Substitutions in a minibinder against an ArsR family regulator

The target was an ArsR family transcriptional regulator from Arcobacteraceae.

Target sequence: MVKKAKKDISKNKKNIDYQSKVFALLGSEVRFRIVYLLLNNKELCVCDFCDILEMNQSPISQHLRKLKDAGILENKREKLAIFYFIPYSMREILQLLINSKAKE

Starting binder sequence: SETGFERLKRFVSKMDESDPMGRFGRNMIREMEEALESGELSEEEVDEFAAQLLDIFQKVEAKRAQ

The two are predicted to dock like this:
């Protein structure tokens, strides 16, 4: 029991530390949630983000702009809608970064 | 004697600003520099993270070069 609890605490601390570094580099919890959604969905439009995150369009658009400027996501127009996605090269980078454990 | 952070900076400096990976690398370097100044991260922690990120960038760049 104690040995398992110590191992669980140590493992969780390192994973939390990595997630905190991703938060700092993304600059906000909302931007982290946007990236998380796009890692689990191929593409989403602004209205999708607004519905899922329960936020207005203006703040969502500002976050998307910052992520696009940082190279994390891109957009494309398909007919009457603009969709946001993580470029393929960036998807692998972000997945590895978010899921990485601290090294000894 | 070149640190992992210095290697990352040199690798990213060669990338075009229009390249999403280059923009991401520059943003990450800026965040790491701020974390060092604030004391949030130590030099050792930044070097380890930078080495990990550089390894990932090099793998992706190698696929591009074909």
């Amino acid at each position: 029991m104690v040995k398992k609890a110590k191992k669980d605490i140590s493992k969780n601390k390192k994973n939390i530390d990595y997630q905190s570094k991703v938060f700092a580099l993304l600059g906000s919890e909302v931007r982290f949630r946007i990236v998380y959604l796009l890692l689990n969905n191929k593409e989403l439009c602004v209205c999708d983000f607004c519905d899922i995150l329960e936020m207005n369009q203006s703040p969502i658009s500002q976050h998307l702009r910052k992520l696009k400027d940082a190279g994390i996501l891109e957009n494309k127009r398909e007919k009457l809608a603009i969709f946001y996605f993580i470029p393929y090269s960036m998807r692998e980078i972000l997945q590895l970064l978010i899921n990485s454990k601290a090294k000894e | 004697s070149e640190t992992g952070f210095e290697r990352l900076k040199r690798f990213v400096s060669k990338m075009d600003e229009s390249d999403p990976m280059g923009r991401f690398g520059r943003n990450m370097i800026r965040e790491m520099e701020e974390a060092l100044e604030s004391g949030e991260l130590s030099e050792e922690e930044v070097d380890e993270f930078a080495a990990q990120l550089l390894d990932i960038f090099q793998k992706v760049e190698a696929k591009r070069a074909q």

All structures and binding outcomes described here were computed, not measured.

The first variant changed binder Arg23 to Asp in helix 2, where the arginine lay against target Gly71. Benchmarked against the starting design, it ranked lower for predicted binding and could not be placed reliably. A short, negative side chain may be unwelcome near target Asp69.

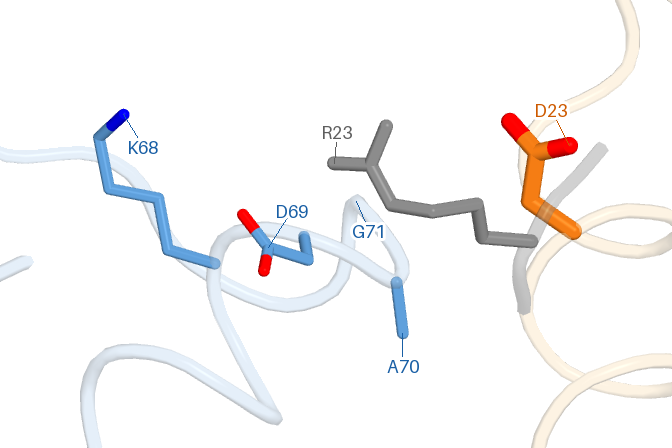
Arg23 to Asp near target Asp69 and Gly71, with the old side chain gray, the new one orange and target residues blue. Throughout, dashed lines are the polar contacts of just the one model drawn; some don't hold up in repeat predictions, and the text doesn't count them.

Binder Pro20, in helix 2 and also against target Gly71, was changed to His. Versus the starting design, this variant was predicted to bind better, and it became the incumbent, the best design so far. His20 kept Gly71, reached target Pro87 and Met90, and hydrogen-bonded to Glu74. A ring offering both a flat face and polar nitrogens probably suited this mixed surface.

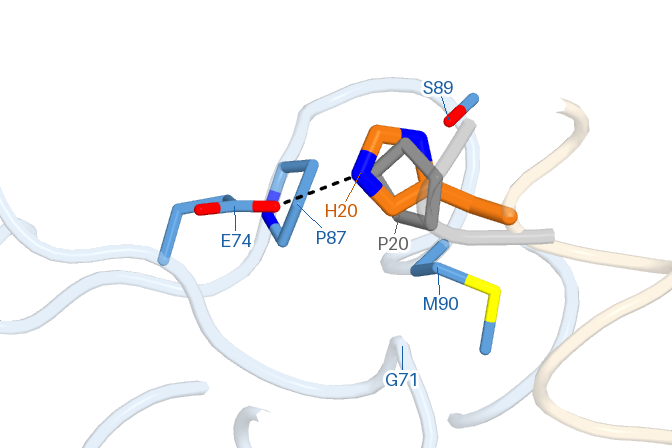
Pro20 to His near target Gly71, Glu74, Pro87 and Met90.

In binder helix 3, Glu48 to Phe was combined with Gln52 to Pro. Glu48 had grazed target Lys14 and Lys21, while Gln52 rested on Tyr18. The predicted effect was unfavorable. Phe48 met Lys14, but Pro52 scarcely reached Tyr18. Proline may have disturbed the helix, although losing a negative charge near lysines could also have mattered.

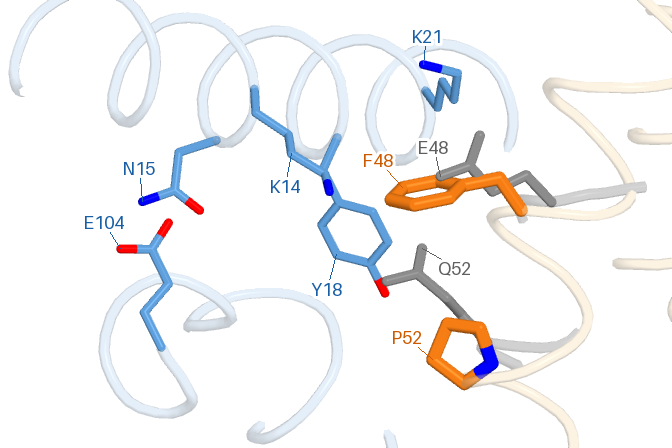
Glu48 to Phe and Gln52 to Pro near target Lys14, Tyr18 and Lys21.

Binder Arg23, which in the incumbent touched target Gly71 and formed a salt bridge with Glu74, was next changed to Lys. Predicted binding resembled that of the incumbent, which was retained. Lys23 kept only the Gly71 contact. Together with the aspartate result, this suggested that a long, positive side chain suited the position but the salt bridge was dispensable.

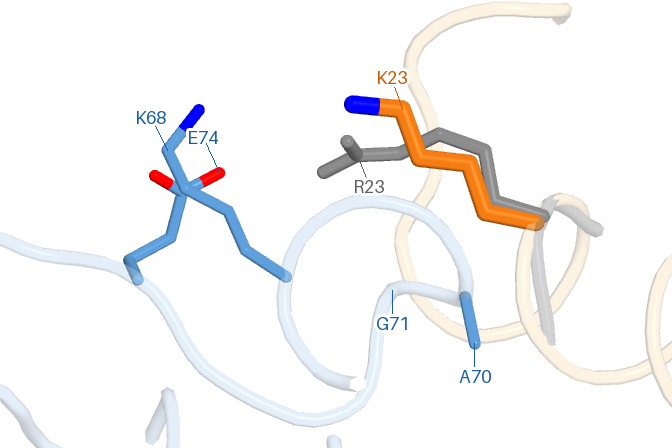
Arg23 to Lys near target Gly71 and Glu74.

Phe24 to Tyr and Met28 to Ala were made together in binder helix 2. Phe24 sat among target Ile72, Met90, Ile93, Leu94 and Leu97, its backbone hydrogen-bonded to that of Ala70, and Met28 touched Leu25. The variant ranked below the incumbent for predicted binding and had no dependable placement. Either a hydroxyl in a nonpolar pocket or reduced cover over Leu25 could have been responsible.

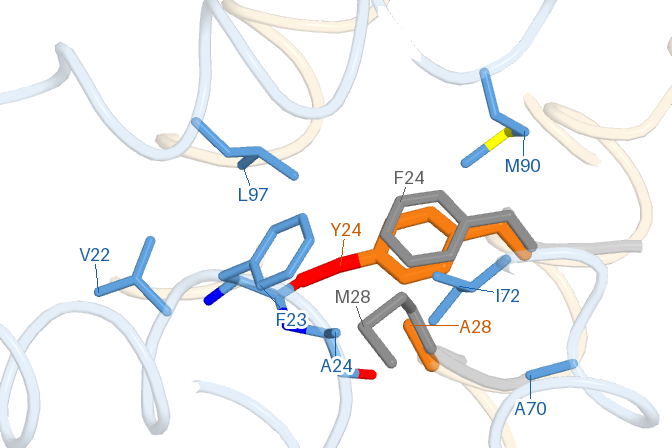
Phe24 to Tyr and Met28 to Ala near target Ala70, Ile72, Met90 and Leu97.

The next variant paired Glu17 to Pro, in a binder loop with no steady target contact, with Gln52 to Leu, at the helix 3 position touching target Tyr18. It was predicted to bind better and became the incumbent. Leu52 lay against target Ser100, and binder Arg64 now touched target Ser89 and hydrogen-bonded to its backbone. Pro17 made no lasting contact but may have stiffened the loop, while leucine may have favored the helix. Their contributions could not be separated.

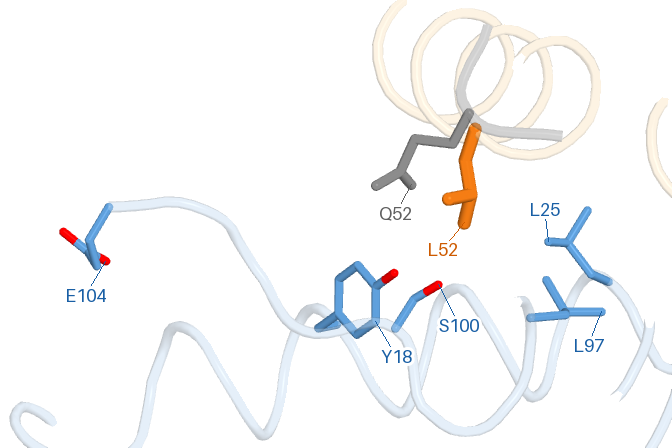
Gln52 to Leu near target Tyr18 and Ser100.

Binder Met32, against target Leu25 from helix 2, was changed to Val, and Arg64, the helix 3 partner of target Ser89, to Thr. The modelled effect was unfavorable. Val32 still touched Leu25, whereas Thr64 lost Ser89. Both new residues branch at the beta carbon, which helices tolerate poorly, so the cost may have been structural.

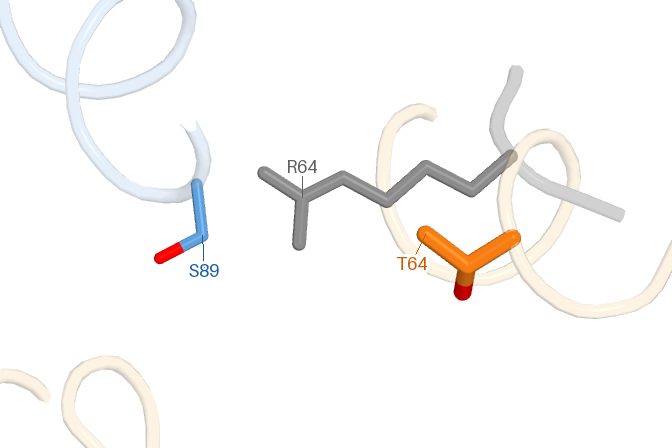
Arg64 to Thr near target Ser89.

Glu31 to Ala in binder helix 2 accompanied Phe49 to Met in helix 3. Glu31 had only brushed target Ala24 and Gly27, and Phe49 had contacted Lys21 and Leu25. Predicted binding surpassed that of the incumbent, and both substitutions were kept. Ala31 settled against Leu25, while Met49 retained both earlier partners and added Tyr18. Removing a charge beside a nonpolar patch and supplying a more flexible side chain may each have improved the fit.

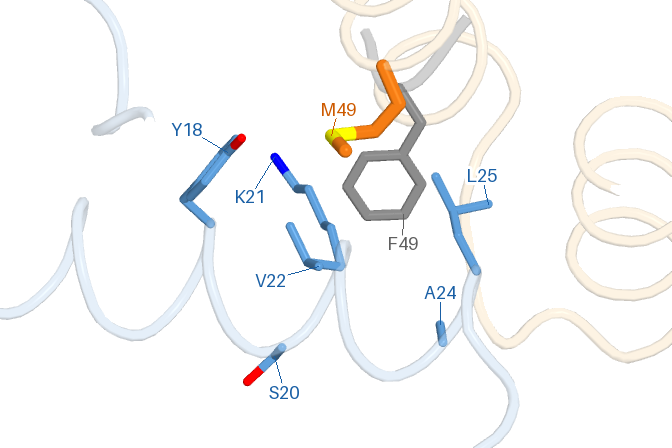
Phe49 to Met near target Tyr18, Lys21 and Leu25.

Ile56 to Leu and Val60 to Phe followed in binder helix 3. Ile56 had touched target Ile93, Leu96 and Leu97, and Val60 had touched Ile93. Benchmarked against the incumbent, the variant ranked far lower for predicted binding. Leu56 kept the same partners, but Phe60 found none, and binder Arg64 left target Ser89. Binder Met21 and Leu53 gained contacts with target Met90 and Leu97, respectively. The ring may have been too bulky for position 60, though it was not tested alone.

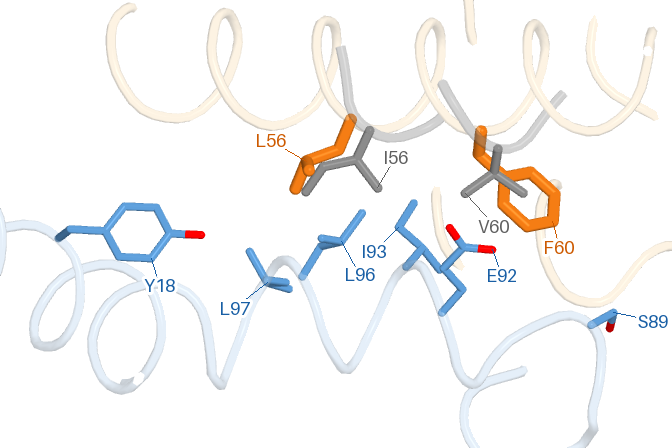
Ile56 to Leu and Val60 to Phe near target Ile93, Leu96 and Leu97.

Binder Phe24, in the pocket around target Ile72 and Met90, was changed to Met, and Glu45, against target Lys21 from helix 3, to Gln. This variant was predicted to bind far worse than the incumbent and lacked a reliable bound arrangement. Methionine may have filled the pocket less well than a rigid ring, and glutamine gave up a charge complementary to Lys21.

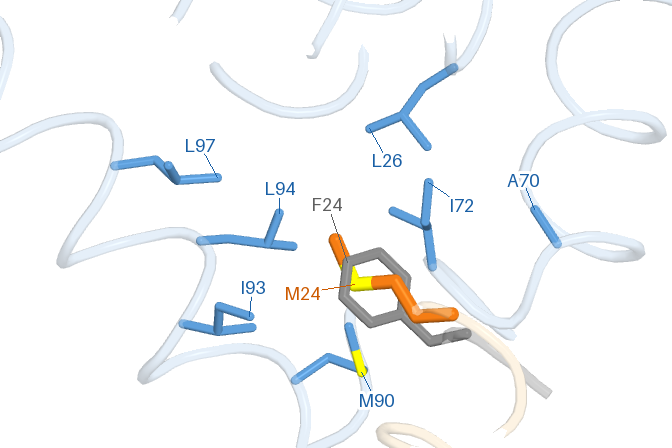
Phe24 to Met near target Ile72, Met90, Ile93 and Leu94.

His20 to Ser was combined with Phe57 to Leu. Binder His20 had touched target Gly71, Pro87 and Met90 and hydrogen-bonded to Glu74, while Phe57, in helix 3, had met Ile93. The predicted effect was strongly unfavorable, and the binder's position became uncertain. Both side chains shrank, plausibly leaving too little surface against the target.

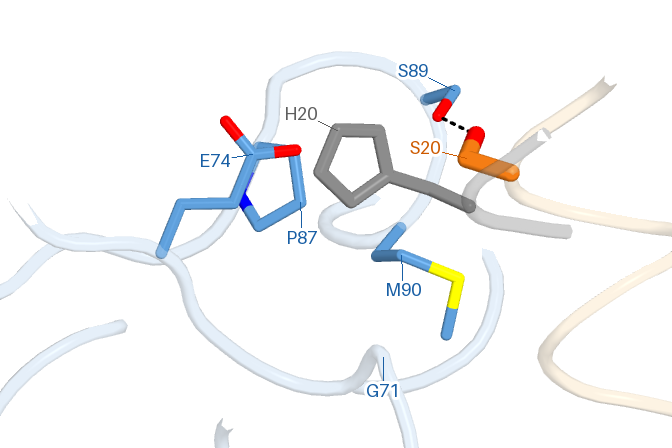
His20 to Ser near target Gly71, Glu74, Pro87 and Met90.

Binder positions 32 and 64, still touching target Leu25 and Ser89 respectively, were revisited with Met32 to Leu and Arg64 to Glu. Predicted binding exceeded that of the incumbent, and the pair was carried forward. Leu32 kept Leu25, while Glu64 had no steady partner. Binder Leu53 also came against Leu25, and binder Lys63 against target Glu92. Since this variant and the Val32/Thr64 variant both lost Ser89, that contact appeared unnecessary. Leucine and glutamate suit helices better than valine and threonine, which may explain the difference.

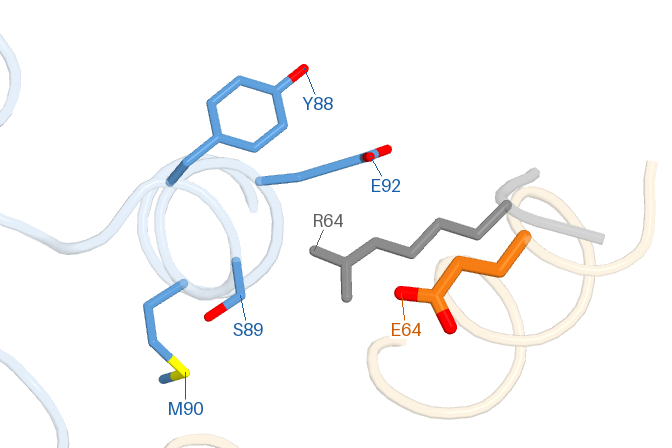
Arg64 to Glu near target Ser89 and Glu92.

Binder His20, spanning target Gly71, Glu74, Pro87 and Met90, was changed to Asn, and Lys63, salt-bridged from helix 3 to target Glu92, to Arg. The variant ranked below the incumbent for predicted binding. Arg63 preserved the salt bridge. Asn20 hydrogen-bonded to Glu74 and the Gly71 backbone and touched Met90, but lost Pro87. The extra hydrogen bond perhaps could not replace the ring's broader contact, although Arg63 may have contributed.

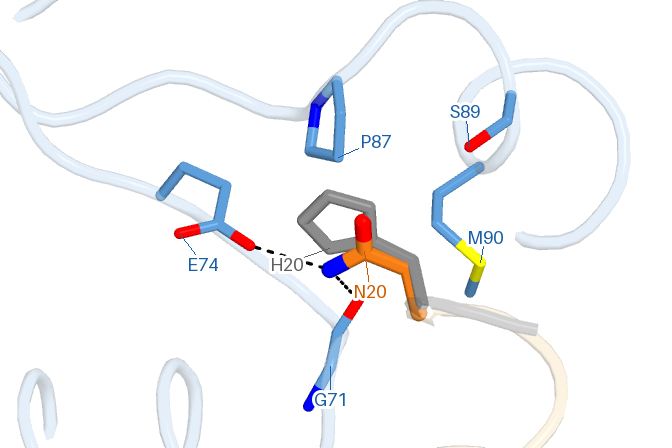
His20 to Asn near target Gly71, Glu74, Pro87 and Met90.

Phe24 to Tyr, at the binder's pocket-filling position, was then paired with Ile56 to Val, where isoleucine had touched target Ile93, Leu96 and Leu97. Versus the incumbent, the variant was expected to bind far worse, and no trustworthy complex emerged. Valine offered less nonpolar surface, and the pocket may have excluded tyrosine's hydroxyl. All three variants replacing Phe24 had lost a reliable placement, though each carried a second substitution.

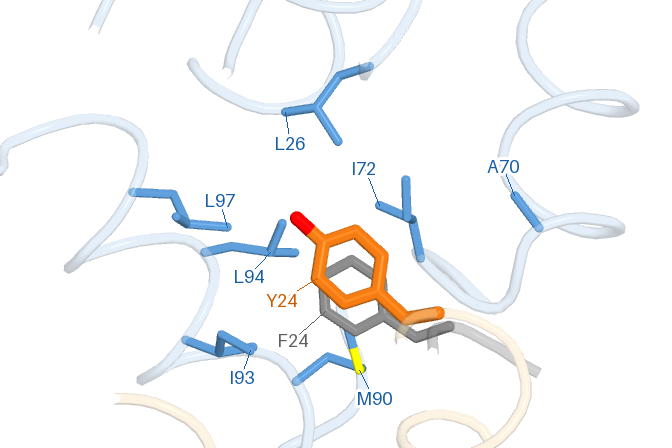
Phe24 to Tyr near target Ile72, Met90, Ile93 and Leu94.

Asn27 to Thr in binder helix 2 accompanied Glu48 to Gln. Asn27 had rested on target Ala70, and Glu48 by now formed a salt bridge with target Lys21. The predicted effect was strongly unfavorable. Thr27 still touched Ala70, but neutral Gln48 had no lasting contact. Loss of the charge pair was a plausible cause, though threonine might also have strained its helix.

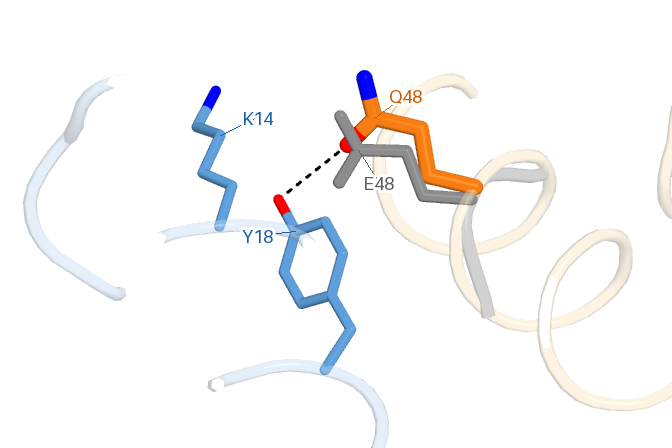
Glu48 to Gln near target Lys14 and Tyr18, with the old binder laid onto the new pose.

In binder helix 3, Glu48 to Asp shortened the salt-bridge partner of target Lys21, and Leu53 to Val shortened a residue touching target Leu25. Predicted binding trailed far behind that of the incumbent, and the placement was uncertain. Charge alone did not rescue the variant. Either side chain may have lacked the necessary reach, and both are poorer helix formers than those they replaced.

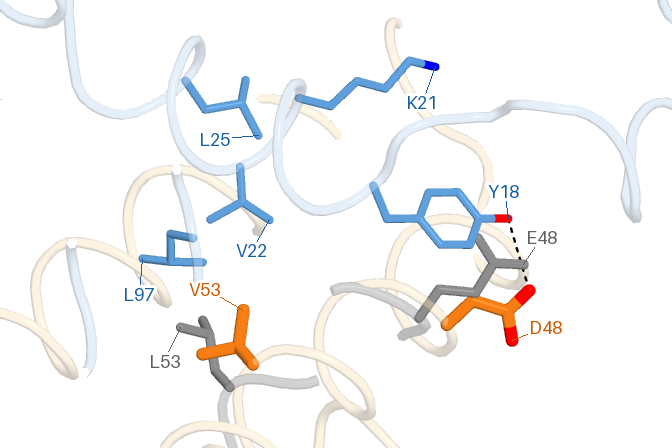
Glu48 to Asp and Leu53 to Val near target Lys21 and Leu25.

The best design overall carried Glu17 to Pro, Pro20 to His, Glu31 to Ala, Met32 to Leu, Phe49 to Met, Gln52 to Leu and Arg64 to Glu. It ranked far above the starting design for predicted binding, with a confidently modelled interface.

Final binder sequence: SETGFERLKRFVSKMDPSDHMGRFGRNMIRALEEALESGELSEEEVDEMAALLLDIFQKVEAKEAQ

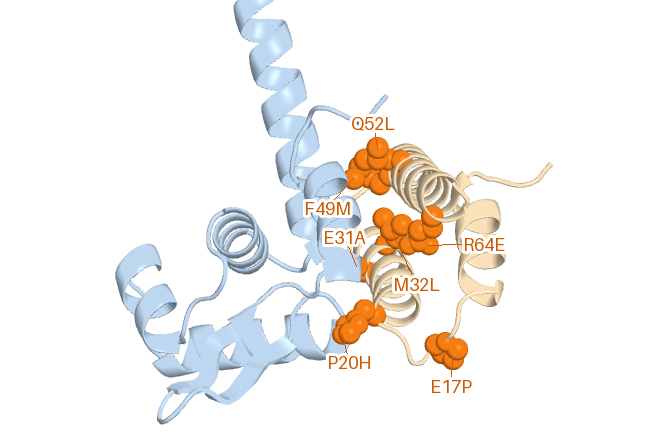
The final complex, with the target pale blue, the binder pale orange and side chains differing from the start as orange spheres.

For this target, the predictions favored a largely nonpolar interface presented by two binder helices. Binder Phe24 occupied the pocket of target Ile72, Met90, Ile93 and Leu94, while binder Met21, Ile56, Phe57 and Val60 surrounded Ile93. Target Leu25 was covered by binder Met28, Ala31, Leu32, Met49 and Leu53, and target Tyr18 by binder Met49 and Leu52.

Around these patches, the predictions favored histidine at binder position 20, whose benefit was the only one isolated by a single substitution, and arginine or lysine at 23. The best design also set binder Glu45 and Glu48 against target Lys21, and binder Lys63 against target Glu92. Aspartate at 23 was disfavored on its own. Paired substitutions suggested, less firmly, avoiding replacement of Phe24, a bulky ring at 60, neutral or shorter residues opposite Lys21, and new proline or beta-branched residues within the helices.